Designing a nanobody against a Spiroplasma PTS IIA component

The target is the cellobiose-specific IIA component of a Spiroplasma phosphotransferase system (PTS). The site is almost entirely helical, with nonpolar side chains set among polar and charged ones, many of them acidic.

Target sequence: MNKEKLEEISMGLISNSGMAKSSAMMAIQAAKEKKWSEADQLIKEAQESLATAGQIHMEVIAEEAKGNPINFSPLYMHSEDQMITAQLAVEMAVEIIYLHKNK

Starting nanobody: QVQLQESGGGLVQAGGSLRLSCAASGQTSRIYYMGWFRQAPGKEREFVALISRRGAYTYYADSVQGRFTISRDNAETTVYLQMNSLKPEDTAVYYCAATRSPRGLFQSGGAYWGQGTQVTVSS

Backbone model:
Amino acid sequence: MNKEKLEEISMGLISNSGMAKSSAMMAIQAAKEKKWSEADQLIKEAQESLATAGQIHMEVIAEEAKGNPINFSPLYMHSEDQMITAQLAVEMAVEIIYLHKNK
Amino acid sequence: QVQLQESGGGLVQAGGSLRLSCAASGQTSRIYYMGWFRQAPGKEREFVALISRRGAYTYYADSVQGRFTISRDNAETTVYLQMNSLKPEDTAVYYCAATRSPRGLFQSGGAYWGQGTQVTVSS
Repeated sequence: MNKEKLEEISMGLISNSGMAKSSAMMAIQAAKEKKWSEADQLIKEAQESLATAGQIHMEVIAEEAKGNPINFSPLYMHSEDQMITAQLAVEMAVEIIYLHKNK
Repeated sequence: QVQLQESGGGLVQAGGSLRLSCAASGQTSRIYYMGWFRQAPGKEREFVALISRRGAYTYYADSVQGRFTISRDNAETTVYLQMNSLKPEDTAVYYCAATRSPRGLFQSGGAYWGQGTQVTVSS
């Protein structure tokens, strides 16, 4: 995998992870305002952004499985961490919305 | 410790189908990616397919795309490989593997490997 492709993958992970985090935060805000249908839709959008990030990530996993590991890349490591933290943020948002619904 | 057990290999005529299974046991909560690899006589082991922890994402080698389907049992850590339209070139020992890392690392990360199951496709 060449440097330009890895940078493209990394930016796709960062972008989609950012969208997921943004949608999750907006979902929490909607739940605070008791807009339950809006909160649920925003979680669905966050999960779709995570799905896109996950599919992009699989390309790197598959290349290593084929015997083509990536070279050291702080940008890519950063992008993986952004994806993992976005997964956590969406999971926490789901729990926070649950708490708001059951007050 | 995780142990992987493949099953479902055998002899089949070209154009036929087989379904391989890989059952994981032990500390299965530490498994992230699972995949299938194969090794033909005199060749290096090659990637066939992989599936993510929850089964939402799959990836295939070009040589099997459209013919093979990887899937998993949601209730158990069991992974399947449905092999359709089999060709003599698919003859190999098929290995199941599982990673311990969300970063993957099948080749260098101390992945768990099964013992392999023989698939033979006769012309």

Residues are numbered sequentially along each chain, not by an antibody scheme. Every structure and binding outcome here is computed from models of the complex rather than measured.

At the start, the binder's Tyr33 in CDR1 and Leu50, Tyr57 and Tyr59 in CDR2 gather around target Met58. CDR3 reaches target Glu64, Ala65, Glu80 and Asp81, while framework Phe37 and Phe47 also meet target Ala65. Each design is compared with the parent sequence, meaning the best one so far.

1. Is binding to the target enhanced by G55E + P102I + L105R? Result: Yes, predicted binding is enhanced, and this becomes the parent sequence. In CDR3, Pro102 only grazes target His57 and Ile61, whereas Ile102 rests against target Ile84, a plausible hydrophobic gain. Arg105 keeps the backbone hydrogen bond to target Glu64 but loses leucine's packing, and binder Ser108 loses its bond there. Glu55 in CDR2 just brushes target Gln87. No single replacement can take the credit.

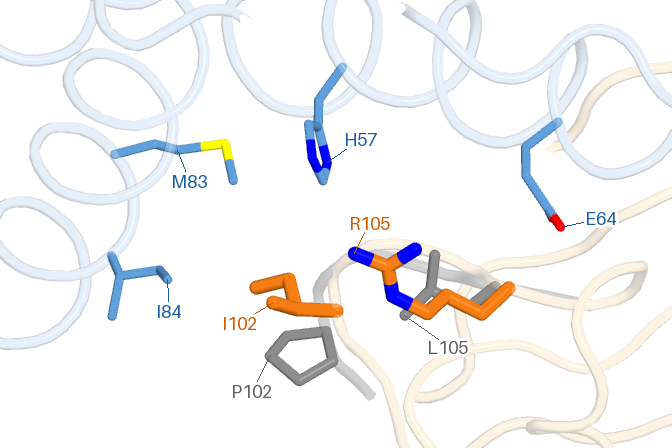
P102I + L105R near target His57, Glu64, Met83 and Ile84, with old side chains gray, new ones orange and target residues blue. These views use one predicted model apiece and draw its polar contacts as dashes; some don't hold up in repeat predictions, and the text doesn't count them.

2. What does L50Y + Y59R + F106S do to binding? Result: It weakens predicted binding. The binder adopts a different pose: Tyr50 and Arg59 give up target Ala62 and move toward Ala51, with Arg59 forming a salt bridge to target Glu48. Ser106 loses phenylalanine's hold on target Glu64 and Ala65. The new polar bonds apparently cannot make up for the original fit.

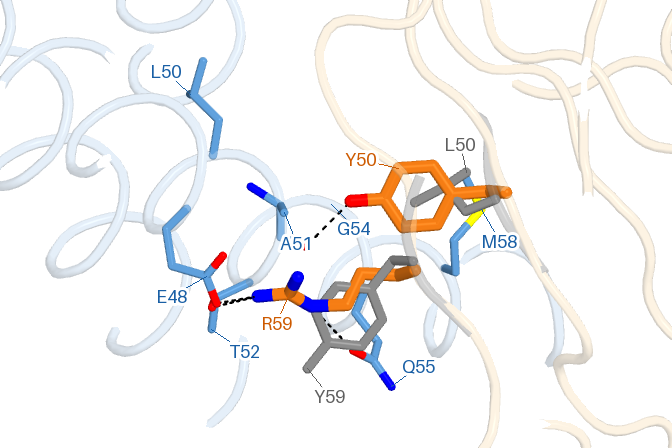
L50Y + Y59R near target Glu48, Ala51, Gln55 and Met58, with the old binder overlaid on the new pose.

3. How does T58L + R105K affect recognition of the target? Result: Predicted recognition suffers. Lys105 preserves the backbone bond to target Glu64, but Leu58 in CDR2 loses threonine's backbone bond to target Gln55, and neighbouring Tyr59 leaves target Glu59. This suggests that the cost lies in CDR2.

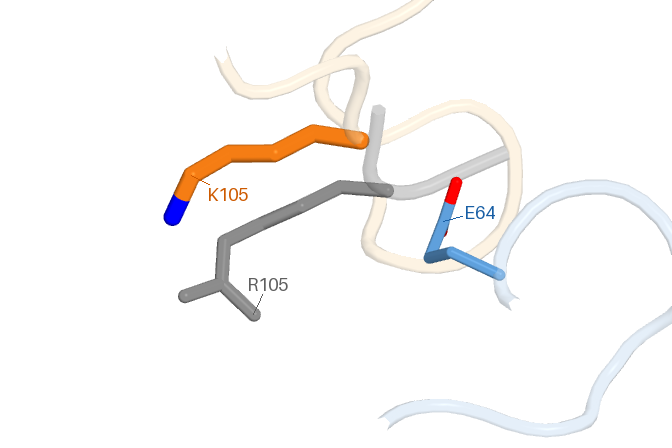
R105K beside target Glu64.

4. Does Y57L enhance binding? Result: Yes, modelled binding is enhanced, and Leu57 joins the parent sequence. This CDR2 leucine keeps tyrosine's contacts with target Gly54 and Met58 while giving up Ala51. A compact nonpolar side chain may sit against this stretch of helix more comfortably than a long aromatic one.

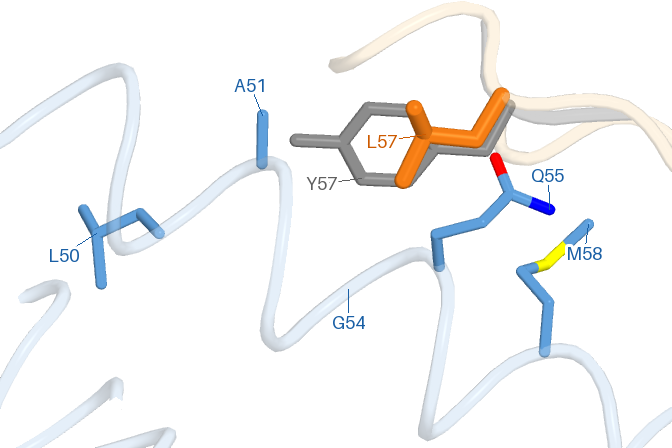
Y57L beside target Ala51, Gly54, Gln55 and Met58.

5. What happens to binding with R54I + I102P? Result: Nothing notable; predicted binding holds steady, and the parent sequence stays. Ile54 in CDR2 settles against target Gln87, which arginine only skims, and binder Glu55 gains target Ala51. Proline at 102 now reaches target Ile84 as isoleucine does, so that contact does not require isoleucine.

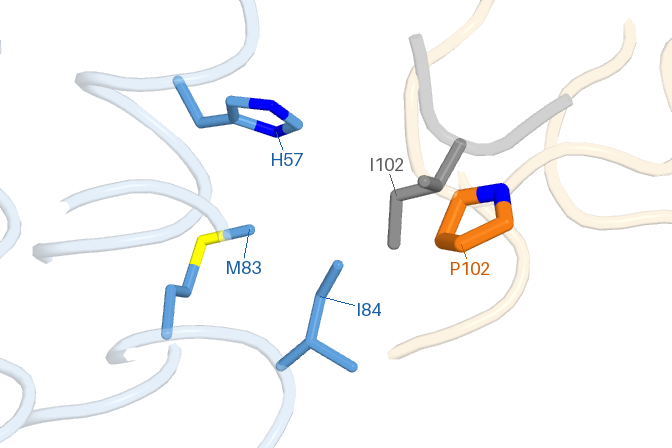
I102P near target His57, Met83 and Ile84.

6. How well does the binder recognise the target with Y33I + S52I + Y59W? Result: Recognition suffers greatly in the prediction. Ile33 keeps target Ile61 but loses Met58 and the hydrogen bond to His57, having no hydroxyl to offer. In CDR2, Ile52 gains target Met58 and Trp59 keeps tyrosine's partners, yet Leu57 loses target Met58 and Thr58 its bond to target Gln55. Removing Tyr33 is a likely cause, although the added bulk may contribute.

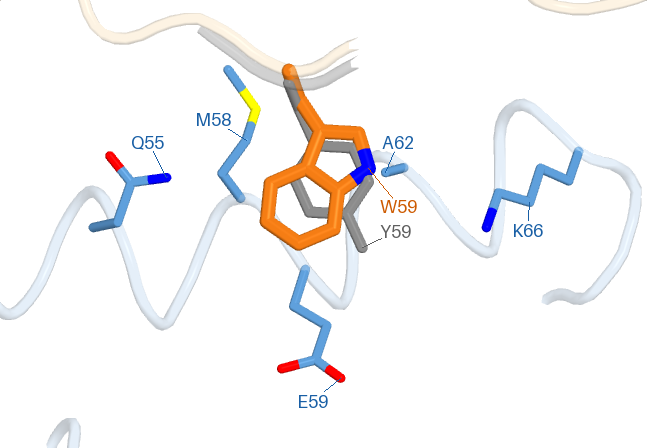
Y59W beside target Met58, Glu59 and Ala62.

7. Is binding enhanced by Y59H + R103G? Result: No, predicted binding is essentially unaltered, and neither replacement is kept. His59 still covers target Met58 and Ala62 and adds a hydrogen bond to Lys66. Gly103 in CDR3 forfeits the salt bridge to target Glu80. New packing elsewhere, against target His57 and Ile84, may offset this and the loss of backbone bonds to target Gln55 and Glu64.

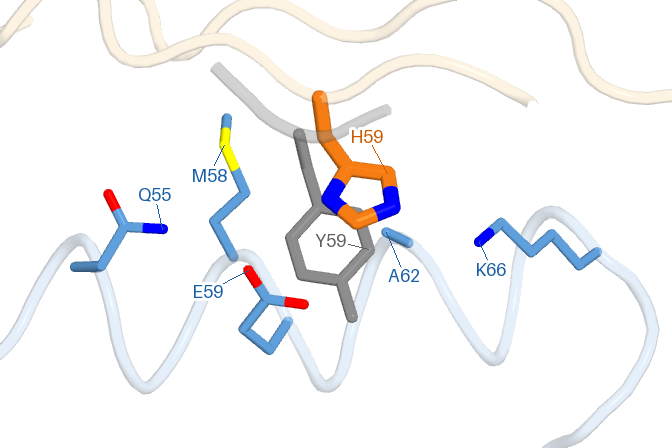
Y59H beside target Met58, Glu59, Ala62 and Lys66.

8. What does R53T do to binding? Result: Computed binding holds steady, and the parent sequence keeps Arg53. Neither side chain at this CDR2 position makes lasting contact with the target, which probably explains why removing the charge matters so little.

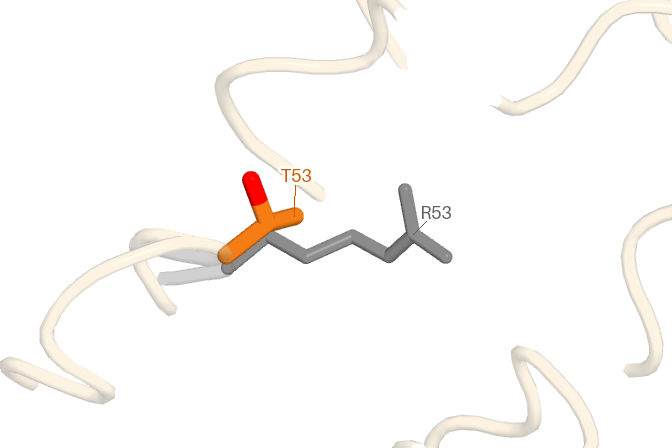
R53T, with no target residue near enough to draw.

9. What is the effect of R103K on recognition? Result: Predicted recognition looks essentially the same, so Arg103 stays. Lysine also carries a positive charge on a long, flexible chain, and it reproduces the salt bridge from CDR3 to target Glu80.

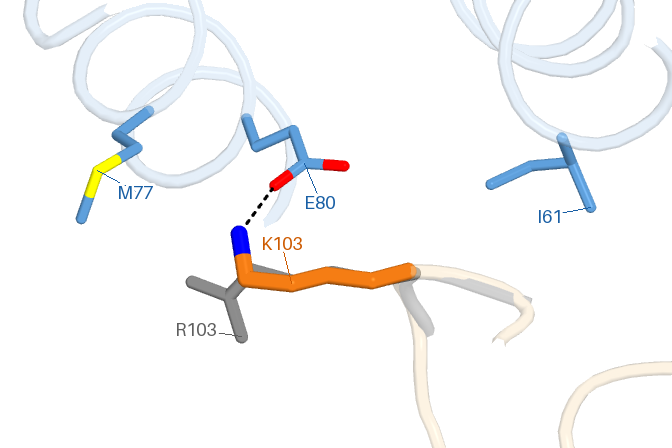
R103K near target Ile61, Met77 and Glu80.

10. Does L50W enhance binding? Result: No, predicted binding is sharply diminished. Leu50 in CDR2 fits against target Met58, Ile61 and Ala62, whereas tryptophan retains only Met58. The pose shifts, and binder Tyr33 loses target His57, Met58 and Ile61. The large indole ring seems not to fit, so a single replacement disrupts its neighbours' contacts too.

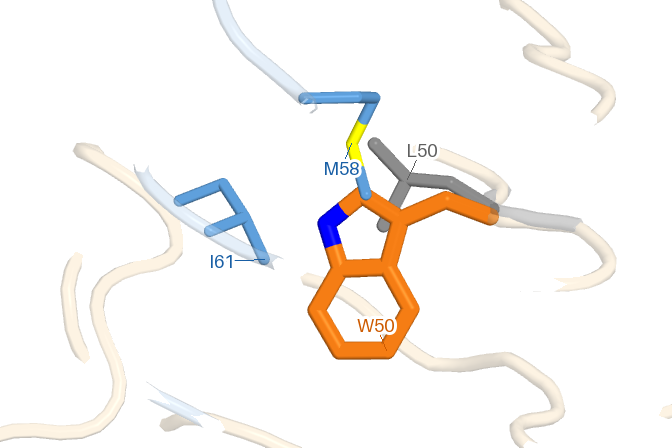
L50W near target Met58 and Ile61, with the old binder overlaid on the new pose.

11. What does R54N + F106N do to binding? Result: It greatly weakens predicted binding. In the parent sequence, Arg54 lies at the fringe of target Gln87 and Glu91, while Phe106 covers target Ala65 and makes a backbone bond to Glu64. The new design cannot be placed reliably, so its contacts offer no explanation, though losing the nonpolar ring is a reasonable suspect.

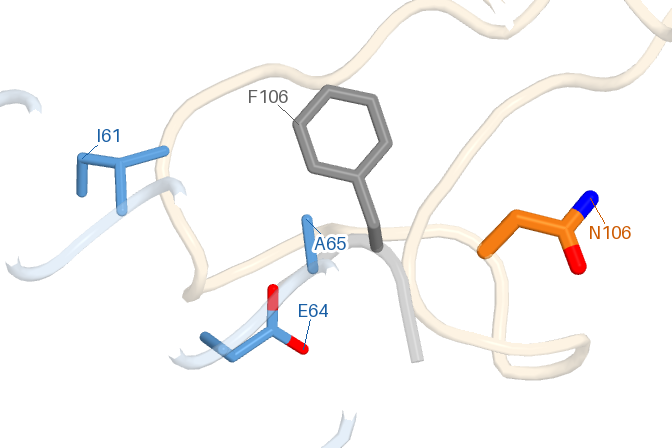
F106N near target Ile61, Glu64 and Ala65, with the variant overlaid on the earlier design's pose.

12. How does S108E affect recognition? Result: Modelled recognition looks much the same, and Ser108 remains. Either CDR3 residue only grazes target Glu64, probably too lightly for the added negative charge to cause much repulsion.

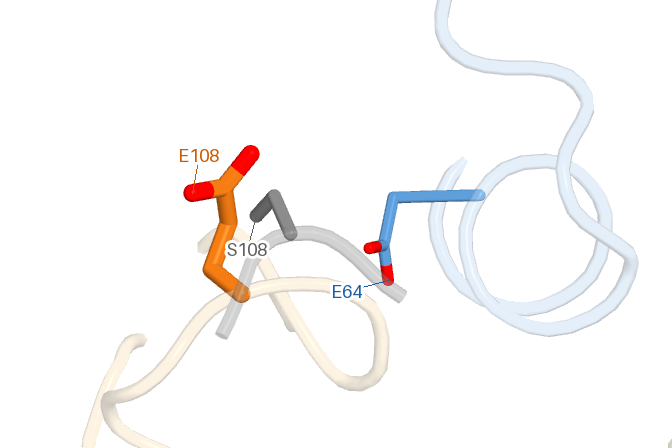
S108E beside target Glu64.

13. Is binding enhanced by Y33I + L57R? Result: No, it is predicted to diminish. Ile33 maintains packing with target Met58 and Ile61 but loses the hydrogen bond to His57, which binder Tyr32 takes over. Arg57 leaves target Gly54 and Met58 for Gln55, and CDR3 loosens around target Glu64 and Ala65. Either replacement could be responsible.

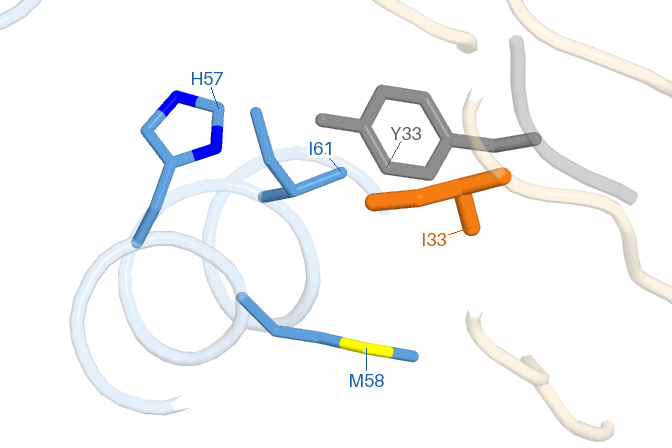
Y33I beside target His57, Met58 and Ile61.

14. What happens to binding with L50K + E55D? Result: Computed binding weakens. Of leucine's target partners, Lys50 keeps only Ile61, and the shorter Asp55 loses a faint contact with target Gln87. The pose shifts, again pulling binder Tyr33 from its partners. A charge at position 50 probably suits this nonpolar patch poorly.

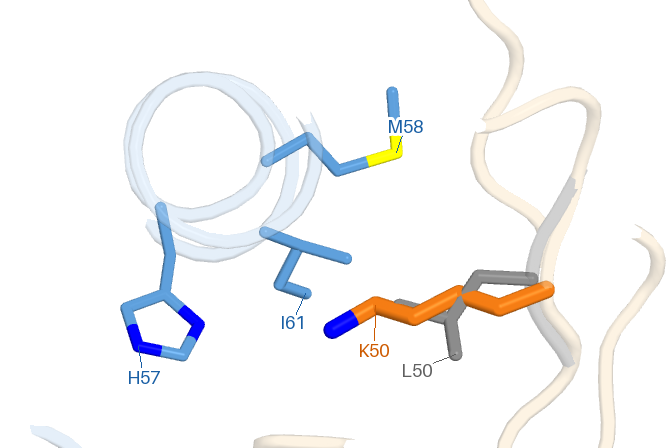
L50K near target His57, Met58 and Ile61, with the old binder overlaid on the new pose.

15. How well is the target recognised with Y33L + S108G? Result: Predicted recognition suffers. Leu33 still lies against target Met58 and Ile61, but its side chain cannot hydrogen-bond to His57, although binder Ile102 gains a backbone bond there. Gly108 gives up only a marginal contact, while binder Leu57 and Gln107 lose packing. Nonpolar contact alone seems not to replace tyrosine, though glycine's flexibility may also matter.

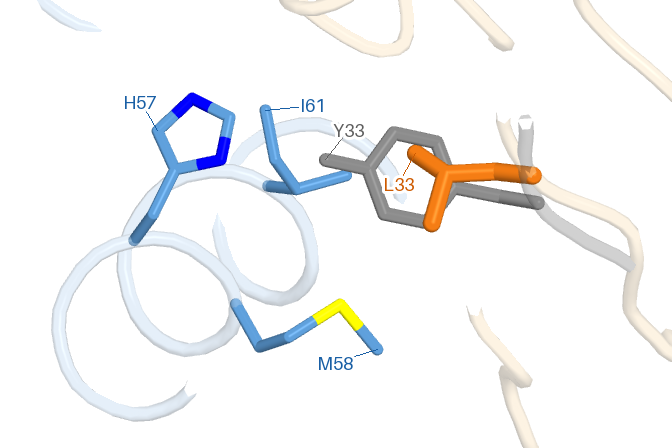
Y33L beside target His57, Met58 and Ile61.

16. Does L57Y + Y59Q + F106L enhance binding? Result: No, modelled binding is greatly diminished. The restored Tyr57 meets target Ala51 and Gln55 instead of Gly54 and Met58, and Gln59 loses target Glu59. Leu106 keeps phenylalanine's contacts, but binder Thr58 and Arg105 lose their backbone bonds to the target. Several small losses may be adding up.

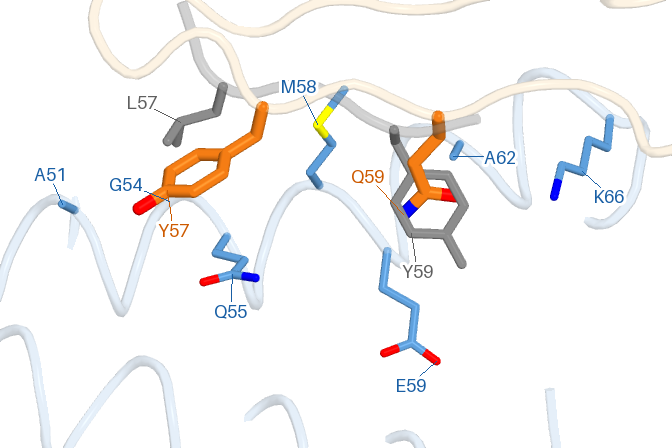
L57Y + Y59Q near target Ala51, Gly54, Gln55, Met58, Glu59 and Ala62.

17. What does A56G + T99V do to binding? Result: It strengthens predicted binding, and both replacements enter the parent sequence. Neither position 56 in CDR2 nor 99 in CDR3 holds the target before or after, so the effect is presumably indirect, perhaps through loop shape. Binder Tyr32 gains a hydrogen bond to target Gln87, and Tyr33 and Leu57 add packing with target His57 and Gln55 respectively, although Arg105 loses its backbone bond to target Glu64.

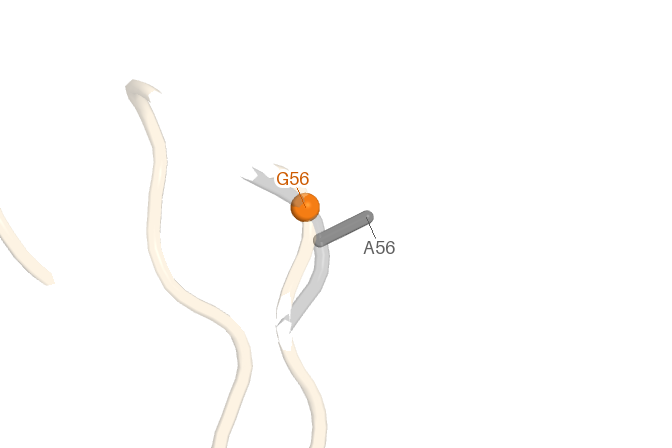
A56G, with no target residue near enough to draw.

18. What is the effect of L57D + F106S on recognition? Result: Recognition is predicted to suffer severely. Charged Asp57 abandons target Gly54, Gln55 and Met58. Ser106 still holds target Glu64 but loses Ile61 and Ala65. The pose shifts, breaking the hydrogen bonds from binder Tyr32 and Tyr33. Stripping nonpolar side chains from both loops probably removes support for the original orientation.

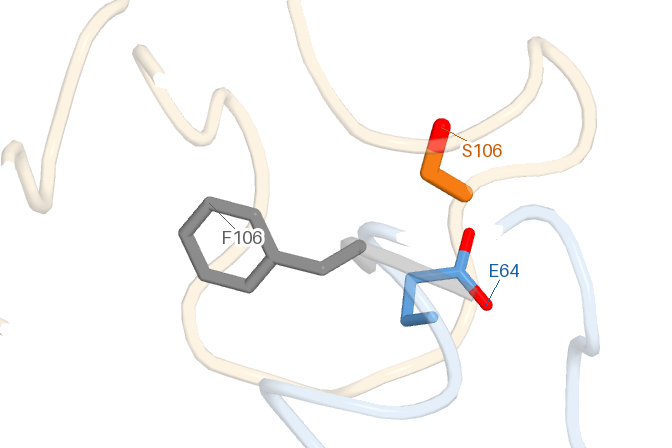
F106S beside target Glu64, with the old binder overlaid on the new pose.

19. Is binding enhanced by I102V + F106Q? Result: No, predicted binding falls steeply. In the parent sequence, Ile102 nestles among target His57, Glu80, Met83 and Ile84, and Phe106 covers target Ile61 and Ala65. Shortening one and making the other polar may undermine CDR3, but no dependable pose emerges to show how.

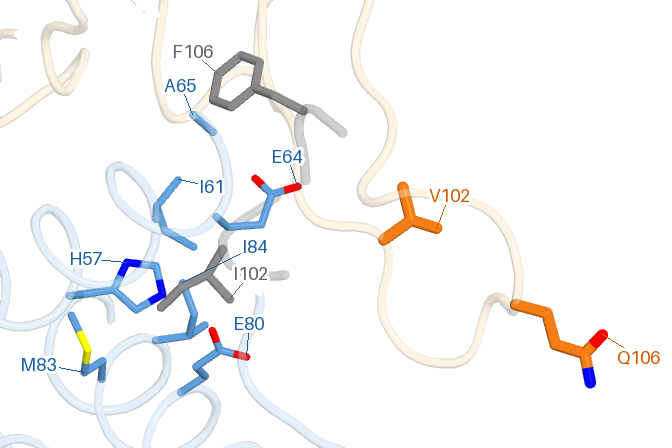
I102V + F106Q near target His57, Ile61, Ala65 and Ile84, with the variant overlaid on the earlier design's pose.

The best design overall is design 17, which carries G55E + A56G + Y57L + T99V + P102I + L105R. It is predicted to bind far better than the start, with a confidently modelled interface.

Final sequence: QVQLQESGGGLVQAGGSLRLSCAASGQTSRIYYMGWFRQAPGKEREFVALISRREGLTYYADSVQGRFTISRDNAETTVYLQMNSLKPEDTAVYYCAAVRSIRGRFQSGGAYWGQGTQVTVSS

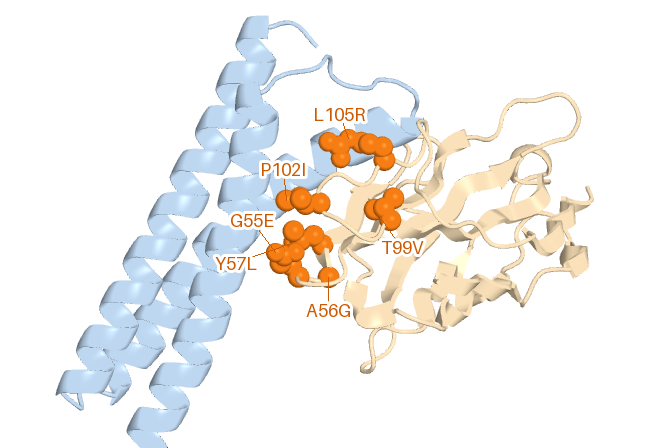
The whole final complex, with the target pale blue, the binder pale orange and side chains that differ from the start as orange spheres.

What, then, does this target want? The predictions favor a close nonpolar fit around target Met58, Ile61, Ala62 and Ala65. On the binder, that means leucine at 50 and 57, each supported by a single-replacement comparison. They also favor Tyr33, which both packs and hydrogen-bonds to target His57, and Phe106: every design replacing either fares worse, though neither is changed alone. Position 59 suits tyrosine, with histidine tolerated in one combination.

Around this core, binder Ile102 covers target Ile84, the backbone at 106 and 107 holds target Glu64, and framework Phe37 and Phe47 meet target Ala65. Gly56 and Val99 together appear to help indirectly. Binder Arg54, Arg103 and Arg105 pair with acidic target residues in the final model, although earlier designs give up the charge at 54 or 103 with little net change. Positions 53 and 108 tolerate the replacements tried. The predictions argue against great bulk or charge at 50, charge at 57, polar side chains at 106 and purely aliphatic ones at 33.